The target is a dodecin domain-containing protein.

Target sequence: MSSVAKIIEVIGVSSKGWEDAAQTAINEAKKTVHGIHGIKIQDMTADIDNAGNIVRYKTTVKISFGVER

Starting antibody Fv, numbered sequentially along each chain: VH: EVQLVESGGGLVQPGGSLRLSCAASGFTSSDDQVHWVRQAPGKGLEWVASIISDVGLKSYADSVKGRFTISADTSKNTAYLQMNSLRAEDTAVYYCARDPGEDGFYYLGNPDYWGQGTLVTVSS VL: DIQMTQSPSSLSASVGDRVTITCRASQSDVAYLAWYQQKPGKAPKLLIYSDTTLQSGVPSRFSGSRSGTDFTLTISSLQPEDFATYYCQQRNVLRLTFGQGTKVEIK

The predicted pose of the binder on its target:
């Protein structure tokens, strides 16, 4: 038997790291959805300045949540 | 049957280093999350670090950040905790625990597989 | 980090008693809560996850409930094998937080 959940995809951004970027994405999702059950890390990317330093960490997260019926 | 075996504990002087290993067998999921949780003698459980094995995303308790490094070798089904600059307050039994995912998702759930622990003693 | 305040720190009860253990989260938007049992010299054992769901193989005398930021573990009829320390545990993404523990002693 297969199961289905609602999924949204969110990009979190952080100057601290990819874990913090993921947490930022989750925190924003919590404002509009209830019952977040799990995450999937799709991508971890970064913005680089001219000197090659990472200035922004970006984590793309799929967030699964339940539907109450 | 899922089994987790920690190793690498022992006696070390303050400022020293140890590397703990958590070898797993019977796991079938690439979605593994590995957690290190410690328990000082007579005290409660304290989370130390976690990793999402396949992407290498890591998190640390503030008390160990900068001193401990969690890593995983998915080809060996083994996770590691490198502990540097050890202090007396790091004395504890260290458990590894796993939180297998399902359908490619890492549950925001709770570790349900635990090893038996390995003792780390930091003493002069 | 989210703080979990667990009470009581210890209790004594007789076989057959109803036992209730409470955890309170420091924040109102707490993710899923689990309950663990730990016997001396042993690793923790998961009893309940997702606030109320009984882990496979756990006796039905254990139950969990949630009201806002208050979470409760109930043992409906205490058995001799339930003598242990109980921990609640909450999770944010990759970070975990444990309660201080409740030691259950049999009179």
């Amino acid at each position: 038997m297969s199961s289905v959940a609602k999924i949204i995809e969110v990009i979190g951004v952080s100057s601290k790291g990819w874990e913090d970027a993921a947490q930022t994405a989750i925190n924003e999702a919590k404002k509009t959805v209830h019952g977040i059950h799990g995450i999937k890390i799709q991508d971890m990317t970064a913005d680089i300045d001219n000197a090659g330093n990472i200035v922004r960490y970006k984590t793309t997260v799929k967030i699964s949540f339940g539907v109450e019926r | 049957e899922v089994q987790l075996v920690e190793s690498g504990g022992g006696l070390v002087q303050p400022g020293g280093s140890l590397r703990l290993s958590c070898a797993a067998s019977g796991f079938t999921s690439s979605d593994d999350q590995v957690h290190w949780v410690r328990q000082a003698p007579g005290k409660g459980l304290e989370w130390v670090a976690s990793i999402i094995s396949d992407v290498g995303l890591k998190s640390y308790a503030d008390s160990v950040k900068g001193r401990f490094t969690i890593s995983a070798d998915t080809s060996k089904n083994t996770a590691y905790l490198q502990m540097n600059s050890l202090r007396a307050e790091d004395t504890a039994v260290y458990y590894c625990a796993r939180d297998p995912g399902e359908d490619g998702f890492y549950y925001l759930g709770n570790p349900d597989y635990w090893g038996q622990g390995t003792l780390v003693t930091v003493s002069s | 980090d989210i703080q979990m305040t667990q009470s009581p720190s210890s209790l004594s009860a007789s076989v057959g008693d109803r036992v209730t253990i409470t955890c309170r989260a420091s924040q109102s938007d707490v993710a899923y809560l689990a309950w663990y049992q730990q016997k001396p010299g042993k690793a923790p054992k998961l009893l309940i996850y997702s606030d109320t769901t009984l882990q496979s193989g756990v006796p039905s005398r254990f139950s969990g409930s949630r009201s806002g930021t208050d979470f409760t573990l109930t043992i409906s009829s205490l058995q001799p094998e339930d003598f242990a320390t109980y921990y609640c545990q909450q999770r944010n993404v990759l970070r975990l937080t444990f309660g201080q523990g409740t030691k259950v002693e049999i009179k």

All structures and binding effects here are computed rather than measured, and may be mistaken.

## Variant 1

Problem: What happens on changing light-chain valine 93 to glycine and arginine 95 to isoleucine?

Solution: The pair is predicted to be neutral, so the starting design remains the template. Val93 rests against target Gln23, Ile26 and Ile39, whereas glycine only grazes the first two. Position 95 stays peripheral. New contacts may compensate: light-chain Asp29 meets target Lys30, and light-chain Asn92 hydrogen-bonds to Gln23 and Lys30.

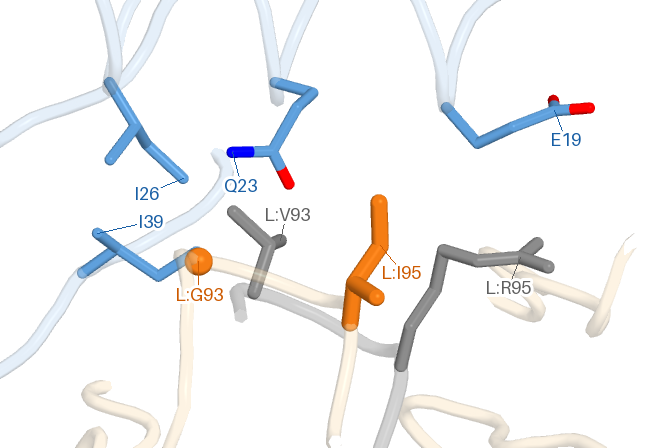
Light-chain valine 93 to glycine and arginine 95 to isoleucine near target Glu19, Gln23, Ile26 and Ile39, with old side chains gray, new ones orange and target residues blue. Here and below, any dashes link polar atoms that lie close in one sampled model; a bond that most other predictions lack is treated as absent in the text.

## Variant 2

Problem: How does the template respond to light-chain alanine 31 to asparagine, tyrosine 32 to phenylalanine and asparagine 92 to glycine?

Solution: The modelled interaction gets stronger, and this variant becomes the template. Phe32 keeps tyrosine's packing against target Ile36 but, lacking a hydroxyl, loses the hydrogen bond to its backbone. Asn31 newly brushes target Lys30, while Gly92 retains little contact with Gln23. These contacts do not explain the gain.

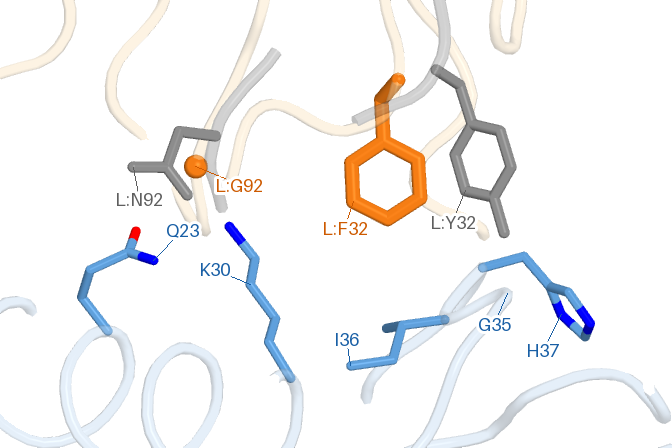
Light-chain tyrosine 32 to phenylalanine and asparagine 92 to glycine near target Gln23, Lys30 and Ile36.

## Variant 3

Problem: What follows from heavy-chain aspartate 32 to leucine and aspartate 112 to leucine?

Solution: The substitutions are predicted to diminish binding sharply and are discarded. Neither aspartate steadily touches the target, yet the variant has no reliable pose. Replacing charges with hydrophobic groups may disturb the loops indirectly.

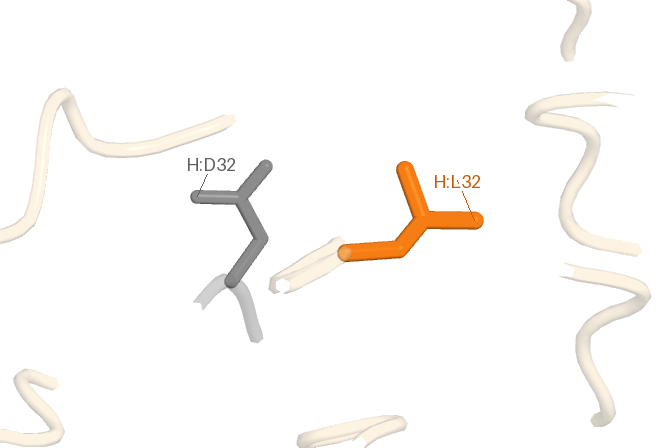
Heavy-chain aspartate 32 to leucine, with no target residue close enough to draw.

## Variant 4

Problem: What is the effect of heavy-chain valine 55 to glutamate with light-chain aspartate 29 to glycine?

Solution: This variant is inferior by the score, so the template stands. Glu55 still lies against target Ile41, and Gly29 preserves the backbone hydrogen bond to target Lys30. A carboxylate may suit isoleucine less well than valine does, although glycine's flexibility could also contribute.

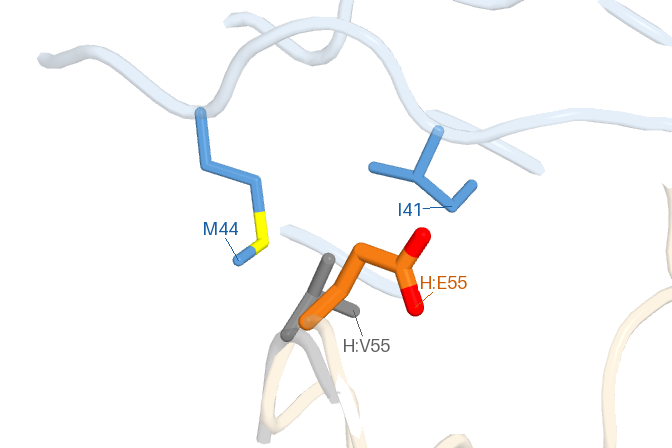
Heavy-chain valine 55 to glutamate beside target Ile41 and Met44.

## Variant 5

Problem: How do heavy-chain tyrosine 106 to isoleucine and glycine 109 to asparagine fare?

Solution: They are predicted to be beneficial, and both enter the template. Ile106 keeps the backbone-to-backbone hydrogen bond with target Ile39 and adds packing there, though heavy-chain Leu108 loses its own. Position 109 still makes no steady contact. Beta-branched isoleucine favors an extended backbone, which may suit pairing with this target strand, but its contribution is not isolated.

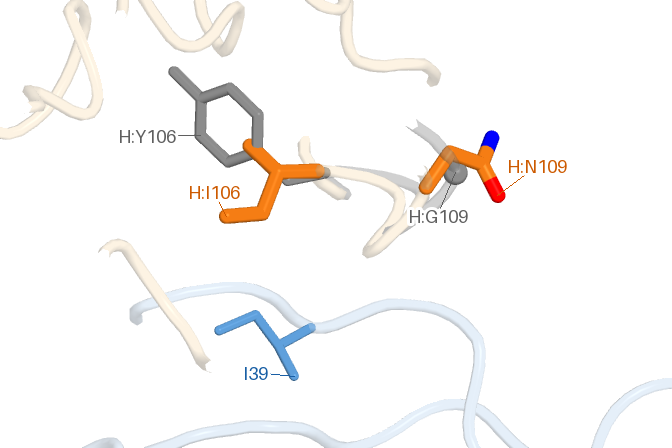
Heavy-chain tyrosine 106 to isoleucine and glycine 109 to asparagine near target Ile39.

## Variant 6

Problem: What comes of heavy-chain leucine 57 to phenylalanine and leucine 108 to aspartate, plus light-chain phenylalanine 32 to tyrosine?

Solution: The modelled interaction gets much weaker, and the template is kept. Phe57 adds target Ile41 to leucine's partners Trp18, Glu19 and Met44, and Asp108 retains the backbone bond with His37. However, Tyr32 only skims Ile36, and light-chain Leu94 leaves Glu19. Crowding by phenylalanine or an acid near hydrophobic Ile39 could be costly.

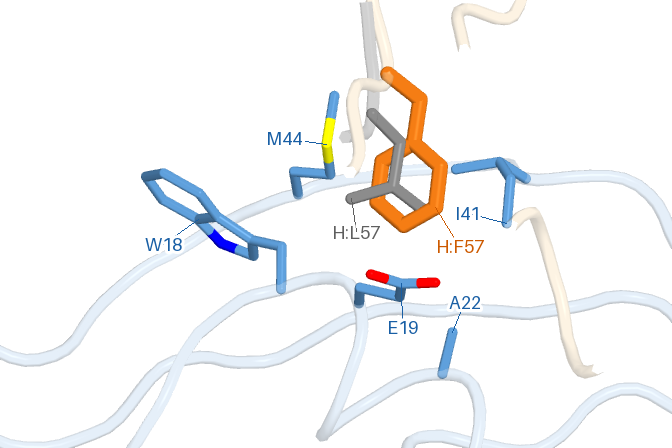
Heavy-chain leucine 57 to phenylalanine among target Trp18, Glu19, Ile41 and Met44.

## Variant 7

Problem: What do heavy-chain valine 55 to arginine and tyrosine 107 to valine do alongside light-chain valine 93 to leucine?

Solution: Together they are predicted to diminish binding and are dropped. Arg55 adds hydrogen bonds to the backbone of target Ile41 and Gln42, and Val107 still contacts His37. Leu93 trades packing on Ala22 and Gln23 for Ile26, while heavy-chain Ser59 loses Glu19. The new bonds may not repay placing a charge against Ile41.

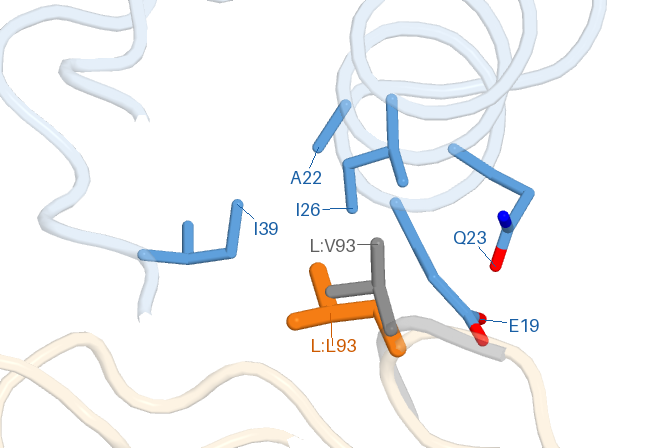
Light-chain valine 93 to leucine near target Ala22, Gln23, Ile26 and Ile39.

## Variant 8

Problem: What results from heavy-chain leucine 108 to asparagine with light-chain leucine 94 to aspartate?

Solution: The pair is predicted to be strongly deleterious and is set aside. In the template, Leu108 pairs with the backbone of target His37 and Leu94 leans on Glu19; the variant cannot be placed confidently. Asp94 might repel Glu19, and this second polar replacement at 108 hints that hydrophobicity matters there.

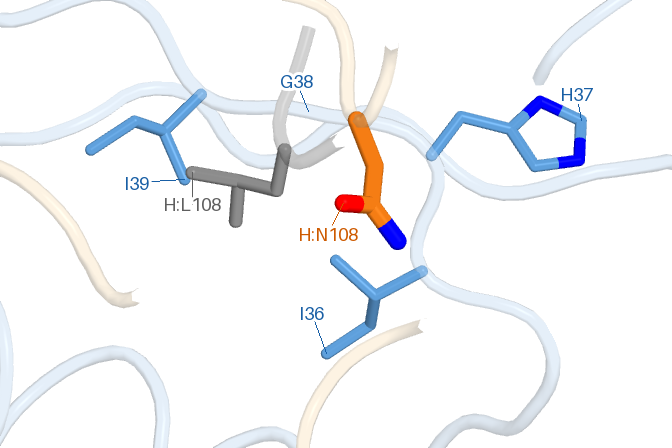
Heavy-chain leucine 108 to asparagine beside target Ile36, His37, Gly38 and Ile39.

## Variant 9

Problem: How does heavy-chain tyrosine 107 to phenylalanine perform with light-chain aspartate 29 to asparagine and asparagine 31 to alanine?

Solution: The modelled interaction is essentially unchanged, as is the template. Phe107 packs against target His37 as tyrosine does, suggesting the hydroxyl is dispensable. Asn29 loses the backbone bond to target Lys30 and Ala31 scarcely reaches that lysine, with little apparent net cost.

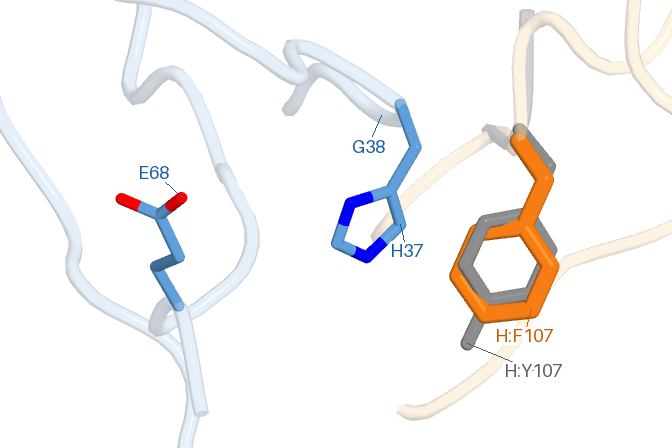
Heavy-chain tyrosine 107 to phenylalanine near target His37, Gly38 and Glu68.

## Variant 10

Problem: What happens with heavy-chain lysine 58 to threonine and aspartate 112 to leucine, plus light-chain aspartate 29 to threonine?

Solution: This variant is superior by the score and becomes the template. Thr29 keeps the backbone bond to target Lys30 and adds packing on Asn27. Light-chain Val30 and Asn31 also hydrogen-bond to Lys30, so a closer fit along this helix may help. Neither Thr58 nor Leu112 makes steady contact. Since Leu112 is tolerated here, Leu32, alone or in combination, is the likelier culprit in variant 3.

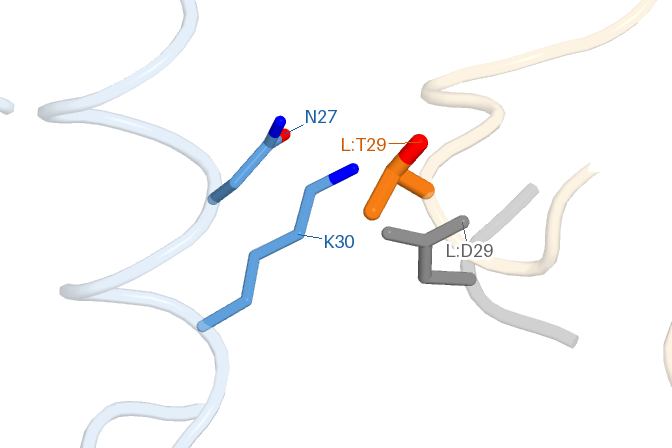
Light-chain aspartate 29 to threonine beside target Asn27 and Lys30.

## Variant 11

Problem: What follows from heavy-chain valine 55 to aspartate, glycine 104 to leucine and phenylalanine 105 to aspartate?

Solution: The variant is far inferior by the score and is not kept. No dependable pose emerges. The template's Phe105 spans target Ile7, Ile39, Lys40, Lys62 and Ser64, a surface that small, charged aspartate probably cannot cover despite the lysines. Asp55 also replaces a hydrophobic partner of Ile41 and Met44, and Leu104 adds bulk where glycine grazes the strand.

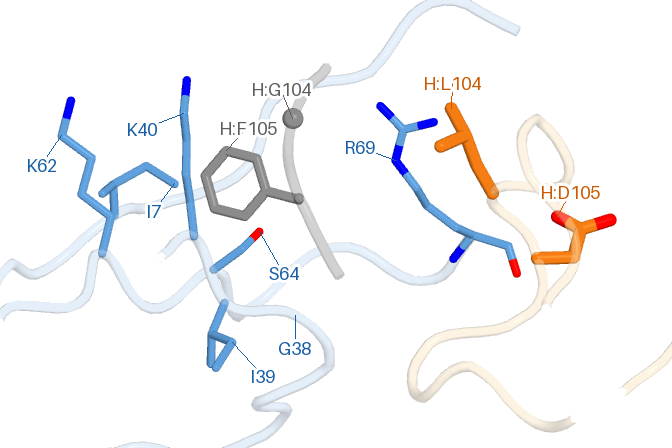
Heavy-chain phenylalanine 105 to aspartate and glycine 104 to leucine, laid onto the template's pose near target Ile7, Ile39, Lys40, Lys62 and Ser64.

## Variant 12

Problem: What is the effect of heavy-chain glycine 104 to aspartate, isoleucine 106 to methionine and tyrosine 107 to histidine?

Solution: They are predicted to be severely deleterious, so the template stays. The pose is again uncertain. In the template, Ile106 pairs with target Ile39, and Tyr107 covers His37, Gly38 and Arg69. Both replacements of Gly104 accompany large losses, so this loop may need glycine's flexibility, though neither is tested alone.

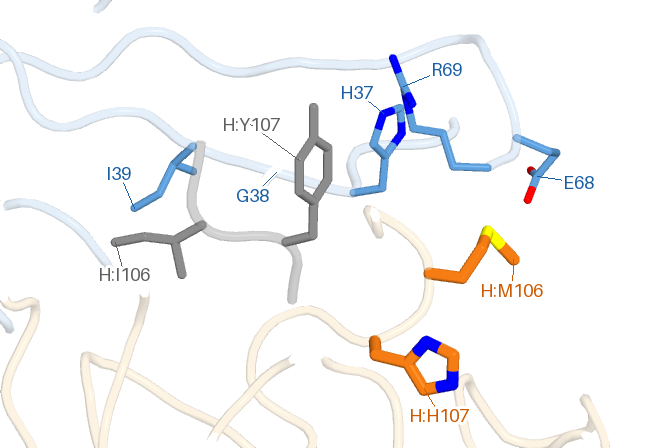
Heavy-chain isoleucine 106 to methionine and tyrosine 107 to histidine, laid onto the template's pose near target His37, Gly38, Ile39 and Arg69.

## Variant 13

Problem: How do heavy-chain valine 55 to isoleucine and isoleucine 106 to leucine compare with the template?

Solution: The modelled interaction gets weaker, and neither is retained. Ile55 keeps valine's contacts with target Ile41 and Met44, but Leu106 loses the backbone bond to Ile39. Heavy-chain Leu57 also parts from target Trp18. Side-chain shape, beyond hydrophobicity alone, seems to affect the strand pairing.

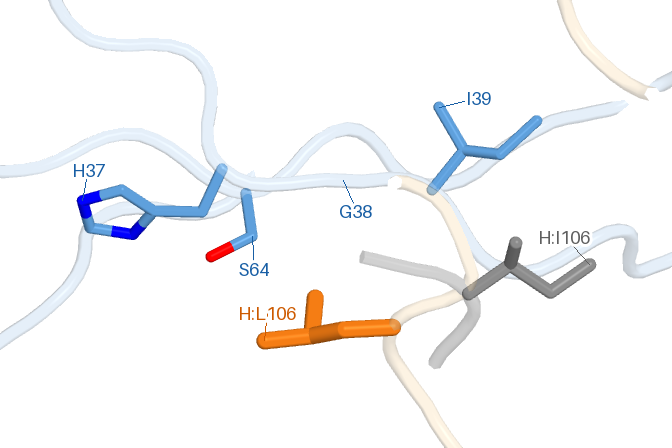
Heavy-chain isoleucine 106 to leucine near target His37, Gly38, Ile39 and Ser64.

## Variant 14

Problem: What comes of light-chain glycine 92 to valine and valine 93 to isoleucine?

Solution: The pair is predicted to diminish binding greatly and is discarded. Val93 nestles against target Ala22, Gln23 and Ile39, with a backbone bond to Gln23; Ile93 exchanges all this for contact with Glu19. Val92, like glycine, makes only glancing contact. The combined bulk probably displaces the loop along the helix.

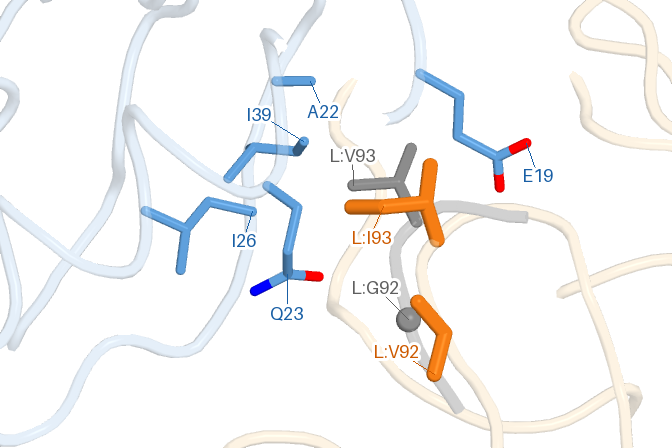
Light-chain valine 93 to isoleucine and glycine 92 to valine near target Glu19, Ala22, Gln23 and Ile39.

## Variant 15

Problem: What happens on changing heavy-chain glutamine 33 to leucine and asparagine 110 to glutamate?

Solution: The substitutions are predicted to boost binding and join the template. Neither original residue makes steady contact, nor does Leu33, but the longer Glu110 hydrogen-bonds to target His37. Heavy-chain Asn109 gains a backbone bond to His37, Leu108 regains Ile39, and Ile52 meets Ile41. Firmer anchoring on this strand plausibly outweighs two lost light-chain bonds to Lys30.

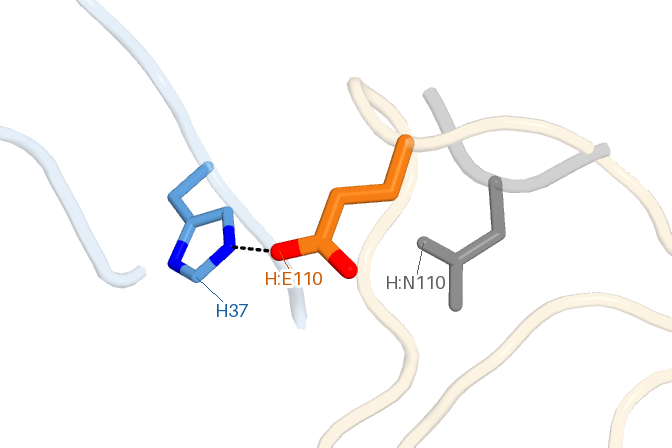
Heavy-chain asparagine 110 to glutamate beside target His37.

## What the predictions favor

The best design is variant 15, which accumulates the substitutions of variants 2, 5 and 10 and is far superior to the start by the score.

Final sequence: VH: EVQLVESGGGLVQPGGSLRLSCAASGFTSSDDLVHWVRQAPGKGLEWVASIISDVGLTSYADSVKGRFTISADTSKNTAYLQMNSLRAEDTAVYYCARDPGEDGFIYLNEPLYWGQGTLVTVSS VL: DIQMTQSPSSLSASVGDRVTITCRASQSTVNFLAWYQQKPGKAPKLLIYSDTTLQSGVPSRFSGSRSGTDFTLTISSLQPEDFATYYCQQRGVLRLTFGQGTKVEIK

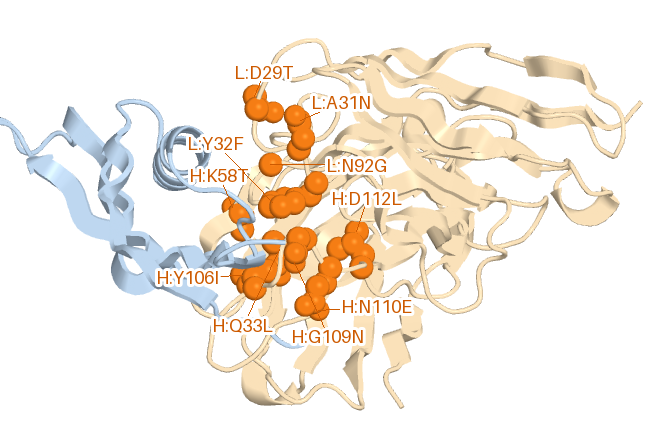
The final complex, with the target pale blue, the binder pale orange and side chains differing from the start as orange spheres.

The predictions favor backbone pairing between heavy-chain positions 106, 108 and 109 and target Ile39 and His37. Around it they favor heavy-chain glycine at 104, a broad aromatic ring at 105, isoleucine at 106, an aromatic at 107, leucine at 108, and polar partners for His37 at 109 and 110. Modest hydrophobic side chains, heavy-chain Val55 and Leu57, suit the target patch of Trp18, Ile41 and Met44.

On the light chain, they favor compact Gly92 and Val93 near target Gln23, Leu94 against Glu19, Phe32 on Ile36, and Thr29 bonding through its backbone to Lys30.

Although these substitutions are only tested in groups, the predictions discourage charges at heavy-chain 55, 105 and 108, leucine at heavy-chain 32, an acid at light-chain 94, and added bulk at heavy-chain 104 or light-chain 92 and 93.